Target, an anti-sigma factor antagonist from a bacterium (the sequence may be one domain of it): MAEVKYTFSELLVTGKTNPIKLIALEGILDESNADDFAPKIYEVIEQMPNETSVIIDLEKLSYMNSKSIGYIADYYNKVSAKGGKIIIAKPARNVKETLCVVGLDQMIPFTQTLEEAKLQA
Starting design, a nanobody numbered sequentially along its chain: QVQLQESGGGLVQAGGSLRLSCAASGRTDSTHLMGWFRQAPGKEREFVAAIFISIGATNYADSVKGRFTISRDNAKNTVYLQMNSLKPEDTAVYYCAALTDEGGSRDQWYWGQGTQVTVSS

Backbone model:
Amino acid sequence: MAEVKYTFSELLVTGKTNPIKLIALEGILDESNADDFAPKIYEVIEQMPNETSVIIDLEKLSYMNSKSIGYIADYYNKVSAKGGKIIIAKPARNVKETLCVVGLDQMIPFTQTLEEAKLQA
Amino acid sequence: QVQLQESGGGLVQAGGSLRLSCAASGRTDSTHLMGWFRQAPGKEREFVAAIFISIGATNYADSVKGRFTISRDNAKNTVYLQMNSLKPEDTAVYYCAALTDEGGSRDQWYWGQGTQVTVSS
């Protein structure tokens, strides 16, 4: 059974009304855990104020299956509907390649560092 | 194994409409994403639209938003691309694609043979 670990936190950025939501993931998102994990992210998005940005830090996530990629696309739609931005920081090459093939790179910034993600949020 | 068969391409005048179909067969129960990509002469293949099967979410390239609609008929394992307000720059070979969970933390892309769409000015 695959394991995913996660941390939810907030970042204060000068000039922004709302803190940035930071979600850091570690391990593997696959068929065994994707449906159980996704509601945790939906809850964060639902409870946050309008115009709140979200950074998903994927540095320690080694794999993401196609179902989990679908959840990422849906998070983007929901965050955008509330006037916020979603940014993916430090995806592994294999994860980034899959996300890019389905066109998420046209809508979601991918950054090499967390500091770059903060600047774009 | 998944096999994809596109249909519906052709020649149309600018401002016109076409509907592309993609019928999927084989092991379709582990396919979580289907979509459309296109490749114009001398250009790289680019993302057009995707539908995420399990959650029903859709995603579009900026160049087609508001003009193209992706949809699915679950009973027929068929995905459609309704293309309205066509422009000469939409001229391309359109490919259907599916991303299927192969198990063992591995996904596999399957591609159709492509269907030509030509938009005359």
Every structure and every change in binding described here was computed by a structure prediction model; nothing was measured in the lab.

What happens when two CDR2 residues of the starting design, the first template, both become larger aromatics, p.Phe52Tyr/p.Ile55Trp? Phe52 packs against the target's Ile69, Gly70 and Ala73, while Ile55 covers its Gly70, Tyr71 and Asp74.

Prediction: the pair is predicted to weaken binding sharply, so the template stays as it was. The model no longer places either new side chain with confidence, so no new contacts can be read. The added bulk and polarity may suit this surface poorly, but the two swaps cannot be told apart.

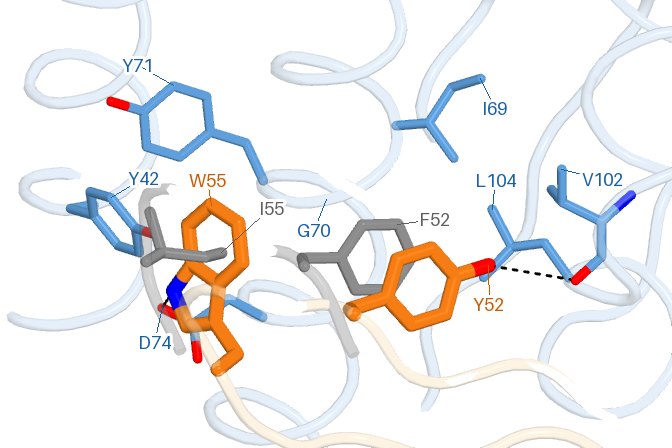
Close-up of p.Phe52Tyr/p.Ile55Trp, old side chains gray, new ones orange, and target residues including Ile69, Gly70, Tyr71 and Asp74 blue. Dashes in these pictures mark polar contacts in a single prediction; the text counts only contacts that most of the models share.

What does p.Asp101Pro/p.Ser105Arg do in CDR3? In the template, Asp101 hydrogen-bonds to the target's Asn65 but sits near its Glu31, a like charge. Ser105 packs on the target's Tyr63.

Prediction: this design is a better predicted binder and becomes the template. Arg105 forms a salt bridge with the target's Asp30 and packs on Ile28 and Tyr63, while Pro101 only grazes Glu31. Replacing a negative charge and adding a positive one probably suits this acidic patch, though the swaps were made together and share the result.

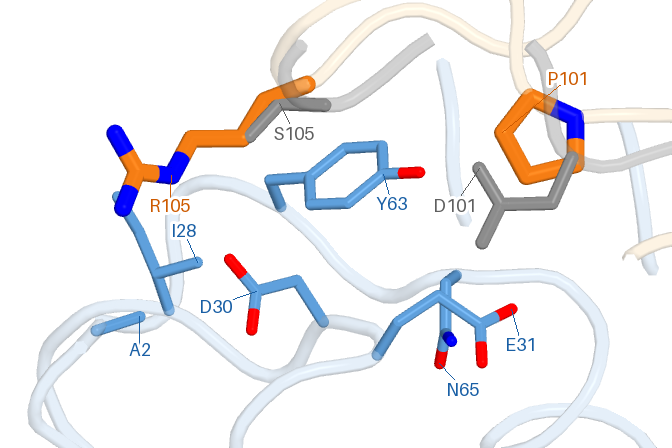
Close-up of p.Asp101Pro/p.Ser105Arg with the target's Ile28, Asp30, Glu31, Tyr63 and Asn65.

Still in CDR3, what if an acid is exchanged for a longer acid, p.Asp107Glu? Asp107 hydrogen-bonds to the target's Tyr63 and to the backbone of its Ser66.

Prediction: the swap is predicted to be beneficial, and Glu107 is carried forward. Its side chain hydrogen-bonds to both the side chain and the backbone of Ser66 and packs on Asn65 and Ser66. The Tyr63 bond is gone, and the target's Glu31 is now a nearby like charge. The longer side chain's fuller engagement of Ser66 plausibly outweighs both costs.

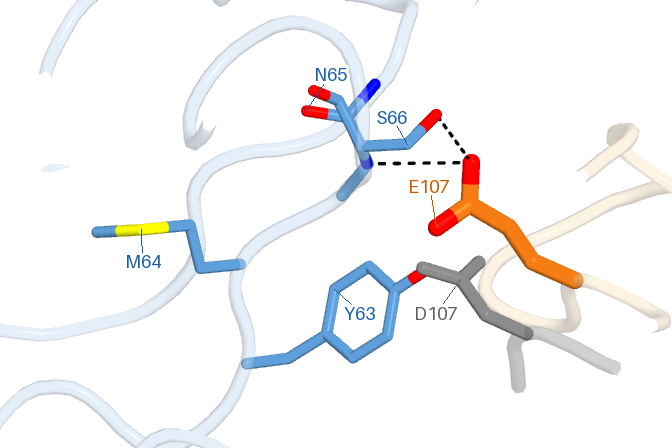
Close-up of p.Asp107Glu with the target's Tyr63, Asn65 and Ser66.

How does the template respond to p.Phe52Tyr/p.Leu99Phe, one swap in CDR2 and one in CDR3? Phe52 packs on the target's Ile69, Gly70 and Ala73, and Leu99 packs on its Ser66.

Prediction: this design ranks far lower, and the template is kept. Yet Tyr52 touches the same three residues as Phe52 did, and Phe99 keeps Ser66 while adding the target's Thr98. The contacts do not explain the drop, nor do they show which swap is responsible.

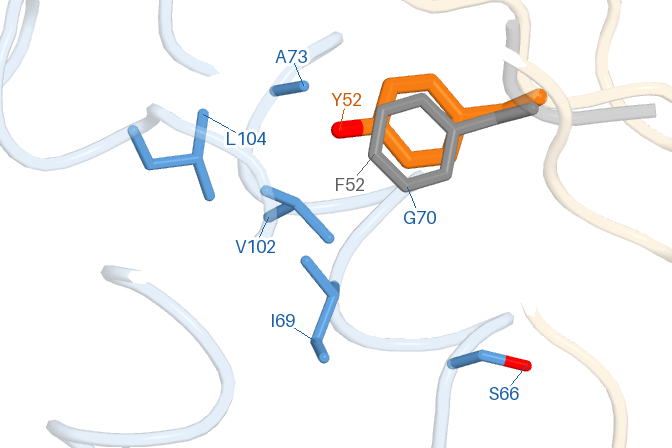
Close-up of p.Phe52Tyr with the target's Ser66, Ile69, Gly70, Ala73 and Val102.

In CDR1, what does p.His32Asn change? His32 hydrogen-bonds to the target's Glu31 and packs on Glu31, Ser66 and Lys67.

Prediction: the swap is predicted to strengthen binding, and Asn32 enters the template. The smaller residue keeps the hydrogen bond to Glu31, adds one to Ser66, and still packs on Ser66 and Lys67. A compact, uncharged polar side chain seems able to satisfy two polar neighbors at once.

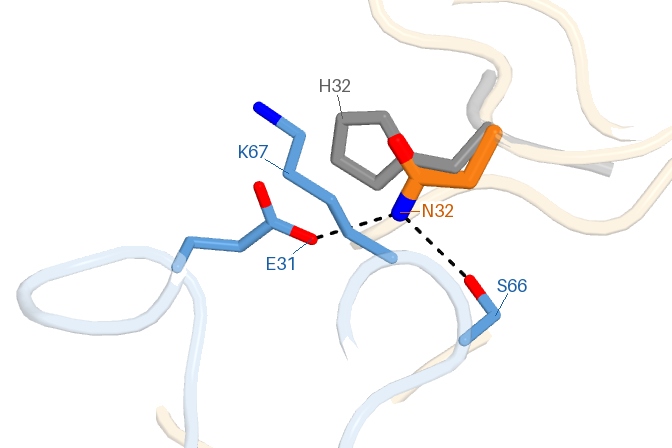
Close-up of p.His32Asn with the target's Glu31, Ser66 and Lys67.

What if a CDR3 glycine with no steady contact to the target gains an acidic side chain, p.Gly104Asp?

Prediction: this is predicted to stabilize the complex, and Asp104 joins the template. Residue 104 now shares a backbone-to-backbone hydrogen bond with the target's Glu31, and neighboring Arg105 also packs on Asp30. The new carboxylate lies near Asp30, a like charge, so the gain more likely comes from the backbone bond than from the acid itself.

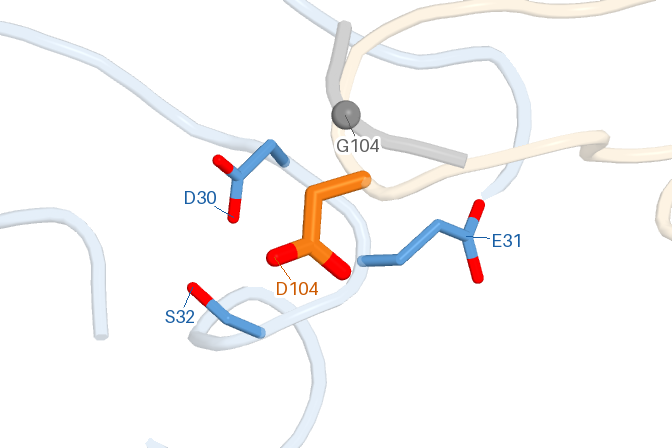
Close-up of p.Gly104Asp with the target's Asp30, Glu31 and Ser32.

Does position 104 need that acid? The swap p.Asp104Pro removes the charge near the target's Asp30 from a residue that also bonds, backbone to backbone, with Glu31.

Prediction: the swap is predicted to be neutral, and the template keeps Asp104. Pro104 retains the backbone bond to Glu31 and loses only the like-charge proximity. That fits the idea that the backbone bond matters more here than the side chain.

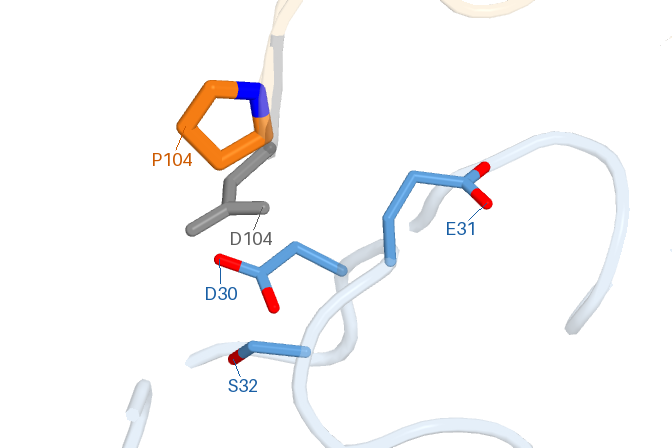
Close-up of p.Asp104Pro with the target's Asp30, Glu31 and Ser32.

What does p.Glu107Asn do to the CDR3 residue that hydrogen-bonds to the target's Ser66, through side chain and backbone, and packs on Asn65 and Ser66?

Prediction: the swap is predicted to be strongly deleterious and is not kept. Asn107 makes no steady contact with the target. Asp104 moves in instead, reaching Tyr63, Asn65 and the backbone of Ser66, but gives up its backbone bond to Glu31. The shorter, uncharged amide probably cannot replace glutamate's hold on Ser66.

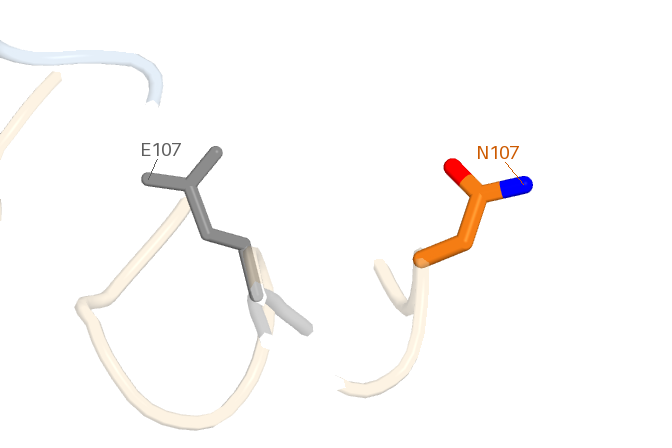
Close-up of p.Glu107Asn, the old binder laid onto the new pose; no target residue is close enough to be drawn.

Asn32 in CDR1 hydrogen-bonds to the target's Glu31 and Ser66 and packs on Ser66 and Lys67. What follows from turning its amide into an acid, p.Asn32Asp?

Prediction: this design is a poorer predicted binder, so Asn32 stays. Asp32 keeps only its packing on Lys67, and both hydrogen bonds vanish. Leu33 gains contact with Ser66, but Phe52 loses Ala73 and Val102, and Pro101 loses Glu31. A negative charge beside the target's Glu31 is a likely cause.

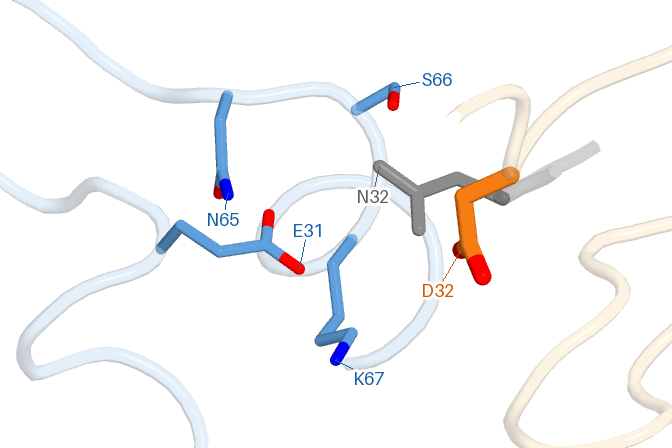
Close-up of p.Asn32Asp with the target's Glu31, Asn65, Ser66 and Lys67.

Can an aromatic, polar ring serve at position 104, as in p.Asp104His? The template's Asp104 bonds to the backbone of the target's Glu31 through its own backbone and lies near Asp30.

Prediction: binding is predicted to stay about the same, and Asp104 remains. His104 preserves the backbone bond and packs on the target's Ser32. Once more, a changed side chain with an intact backbone bond makes little predicted difference.

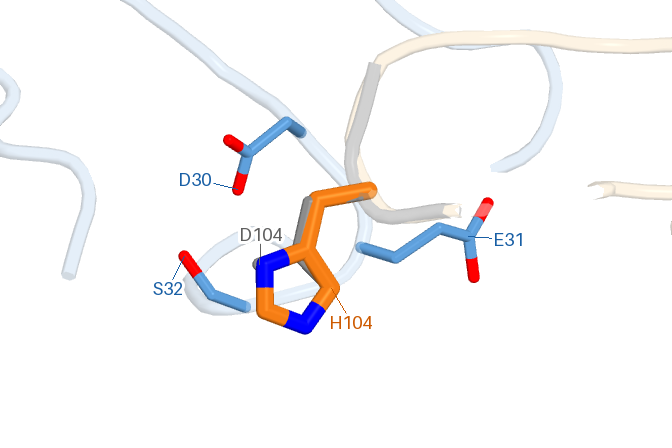
Close-up of p.Asp104His with the target's Asp30, Glu31 and Ser32.

What if position 32 returns to histidine, p.Asn32His, now that the surrounding residues have changed? Asn32 holds the target's Glu31 and Ser66 by hydrogen bonds and packs on Ser66 and Lys67.

Prediction: the swap is predicted to weaken binding, and the template does not change. His32 still hydrogen-bonds to Glu31 and packs on Glu31, Ser66 and Lys67, but the bond to Ser66 is lost. Asp104's backbone bond to Glu31 and Phe52's contact with Val102 go too. The larger ring seems to meet these polar neighbors less completely than asparagine.

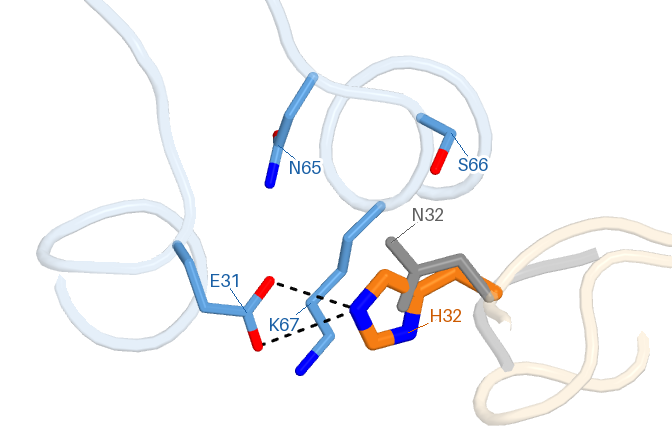
Close-up of p.Asn32His with the target's Glu31, Asn65, Ser66 and Lys67.

How much does the shape of a greasy side chain matter in CDR1? The swap p.Leu33Ile tests a residue that packs on the target's Val102.

Prediction: this design ranks lower, and Leu33 is retained. Ile33 still packs on Val102 and even adds Ser66, so the contacts do not account for the loss. Both residues are hydrophobic and equal in size, which leaves the branching of the side chain as a possible but unproven cause.

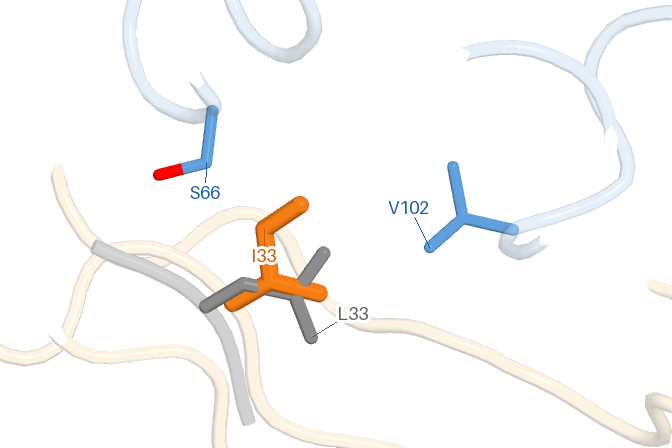
Close-up of p.Leu33Ile with the target's Ser66 and Val102.

What does p.Ser54Val/p.Ile55Thr do in CDR2, where polar and greasy side chains in effect trade places? Ser54 has no steady contact with the target, and Ile55 packs on its Gly70 and Tyr71.

Prediction: the pair is predicted to be beneficial, and both swaps join the template. Val54 packs on the target's Lys67 and Tyr71. Thr55 hydrogen-bonds to the backbone of Gly70 and packs on Tyr71 and Asp74. A greasy contact beside a small polar one seems to suit this surface, but the swaps were not tested separately.

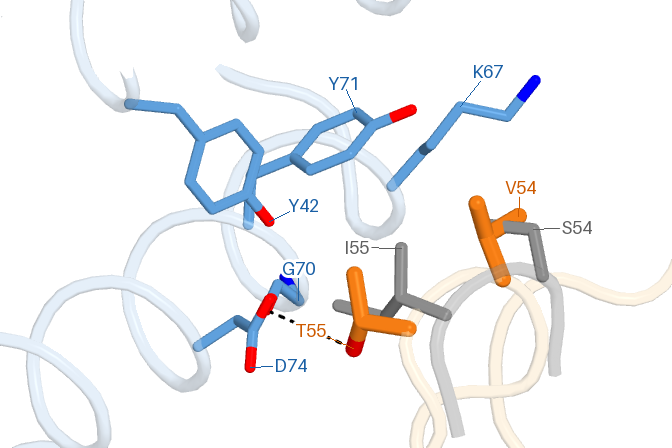
Close-up of p.Ser54Val/p.Ile55Thr with the target's Lys67, Gly70, Tyr71 and Asp74.

What happens with p.Thr55Met/p.Leu99Phe? Thr55, in CDR2, hydrogen-bonds to the backbone of the target's Gly70 and packs on Tyr71 and Asp74; Leu99, in CDR3, packs on Ser66.

Prediction: the pair is predicted to destabilize the complex badly and is dropped. Met55 packs on Gly70, Tyr71 and Asp74 but cannot replace the lost hydrogen bond, and Phe99 touches Ser66 and Thr98. Framework residues Asp62 and Lys65 also lose their hydrogen bonds to the target's Gln106. Losing threonine's polar group may contribute, though the swaps' effects cannot be separated.

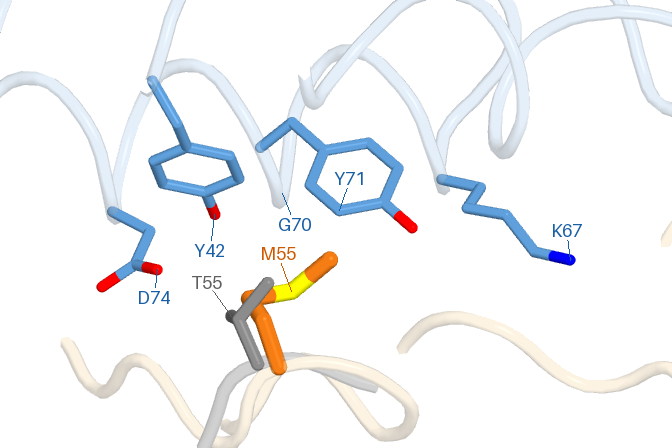
Close-up of p.Thr55Met with the target's Lys67, Gly70, Tyr71 and Asp74.

And p.Gly103Ile/p.Asp104Gly, side by side in CDR3? Gly103 lies at the edge of the target's Glu31, while Asp104 holds the backbone bond to Glu31 and sits near Asp30.

Prediction: this design is a poorer predicted binder, and the template stands. Neither Ile103 nor Gly104 keeps a steady contact with the target, and Arg105 no longer packs on Asp30. Loss of the backbone bond is a plausible reason, although bulky Ile103 may share the blame.

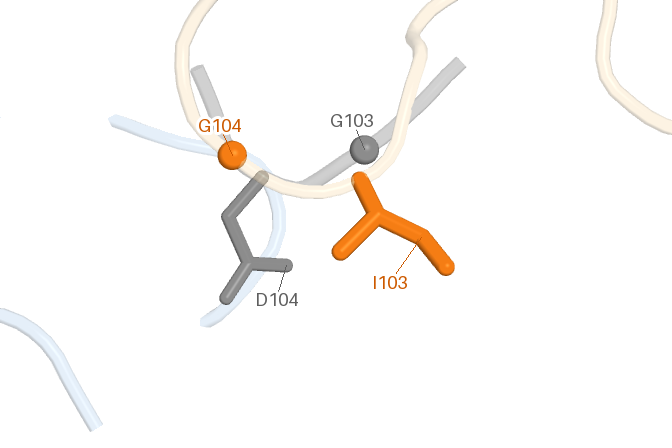
Close-up of p.Gly103Ile/p.Asp104Gly, the old binder laid onto the new pose; no target residue is close enough to be drawn.

Which design ranks highest overall? It is the template with Asn32, Val54, Thr55, Pro101, Asp104, Arg105 and Glu107, predicted to bind far better than the starting design.
Best predicted design: QVQLQESGGGLVQAGGSLRLSCAASGRTDSTNLMGWFRQAPGKEREFVAAIFIVTGATNYADSVKGRFTISRDNAKNTVYLQMNSLKPEDTAVYYCAALTPEGDRREQWYWGQGTQVTVSS

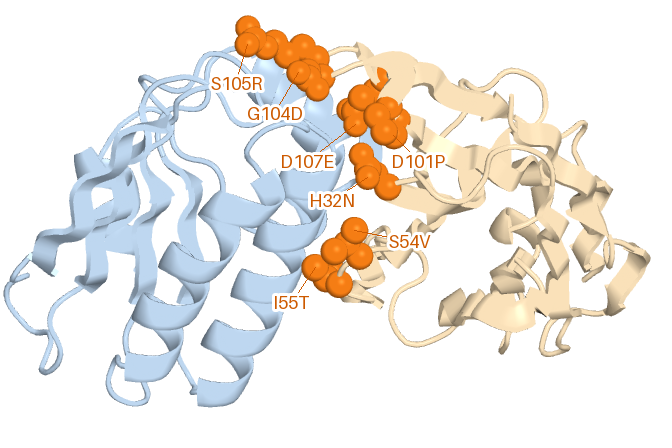
The whole final complex, target pale blue and binder pale orange, with side chains that differ from the start as orange spheres.

What, then, does this target want from a binder? At its Ser66, the predictions favor glutamate at position 107 over aspartate or asparagine, and at position 32 a small neutral amide over histidine or aspartate. Near the acidic Asp30 and Glu31, they favor Arg105 together with Pro101. Position 104 tolerates aspartate, proline or histidine, all of which keep the backbone bond to Glu31. Around Val102, Leu33 is preferred to isoleucine; Phe47 and Trp109 also pack there but were never varied. Against Lys67, Gly70 and Tyr71, the favored pair is greasy Val54 with small, polar Thr55. Designs with tryptophan or methionine at 55, tyrosine at 52 or phenylalanine at 99 all fell sharply in the predictions, but always in pairs, so those swaps are best treated with caution rather than ruled out.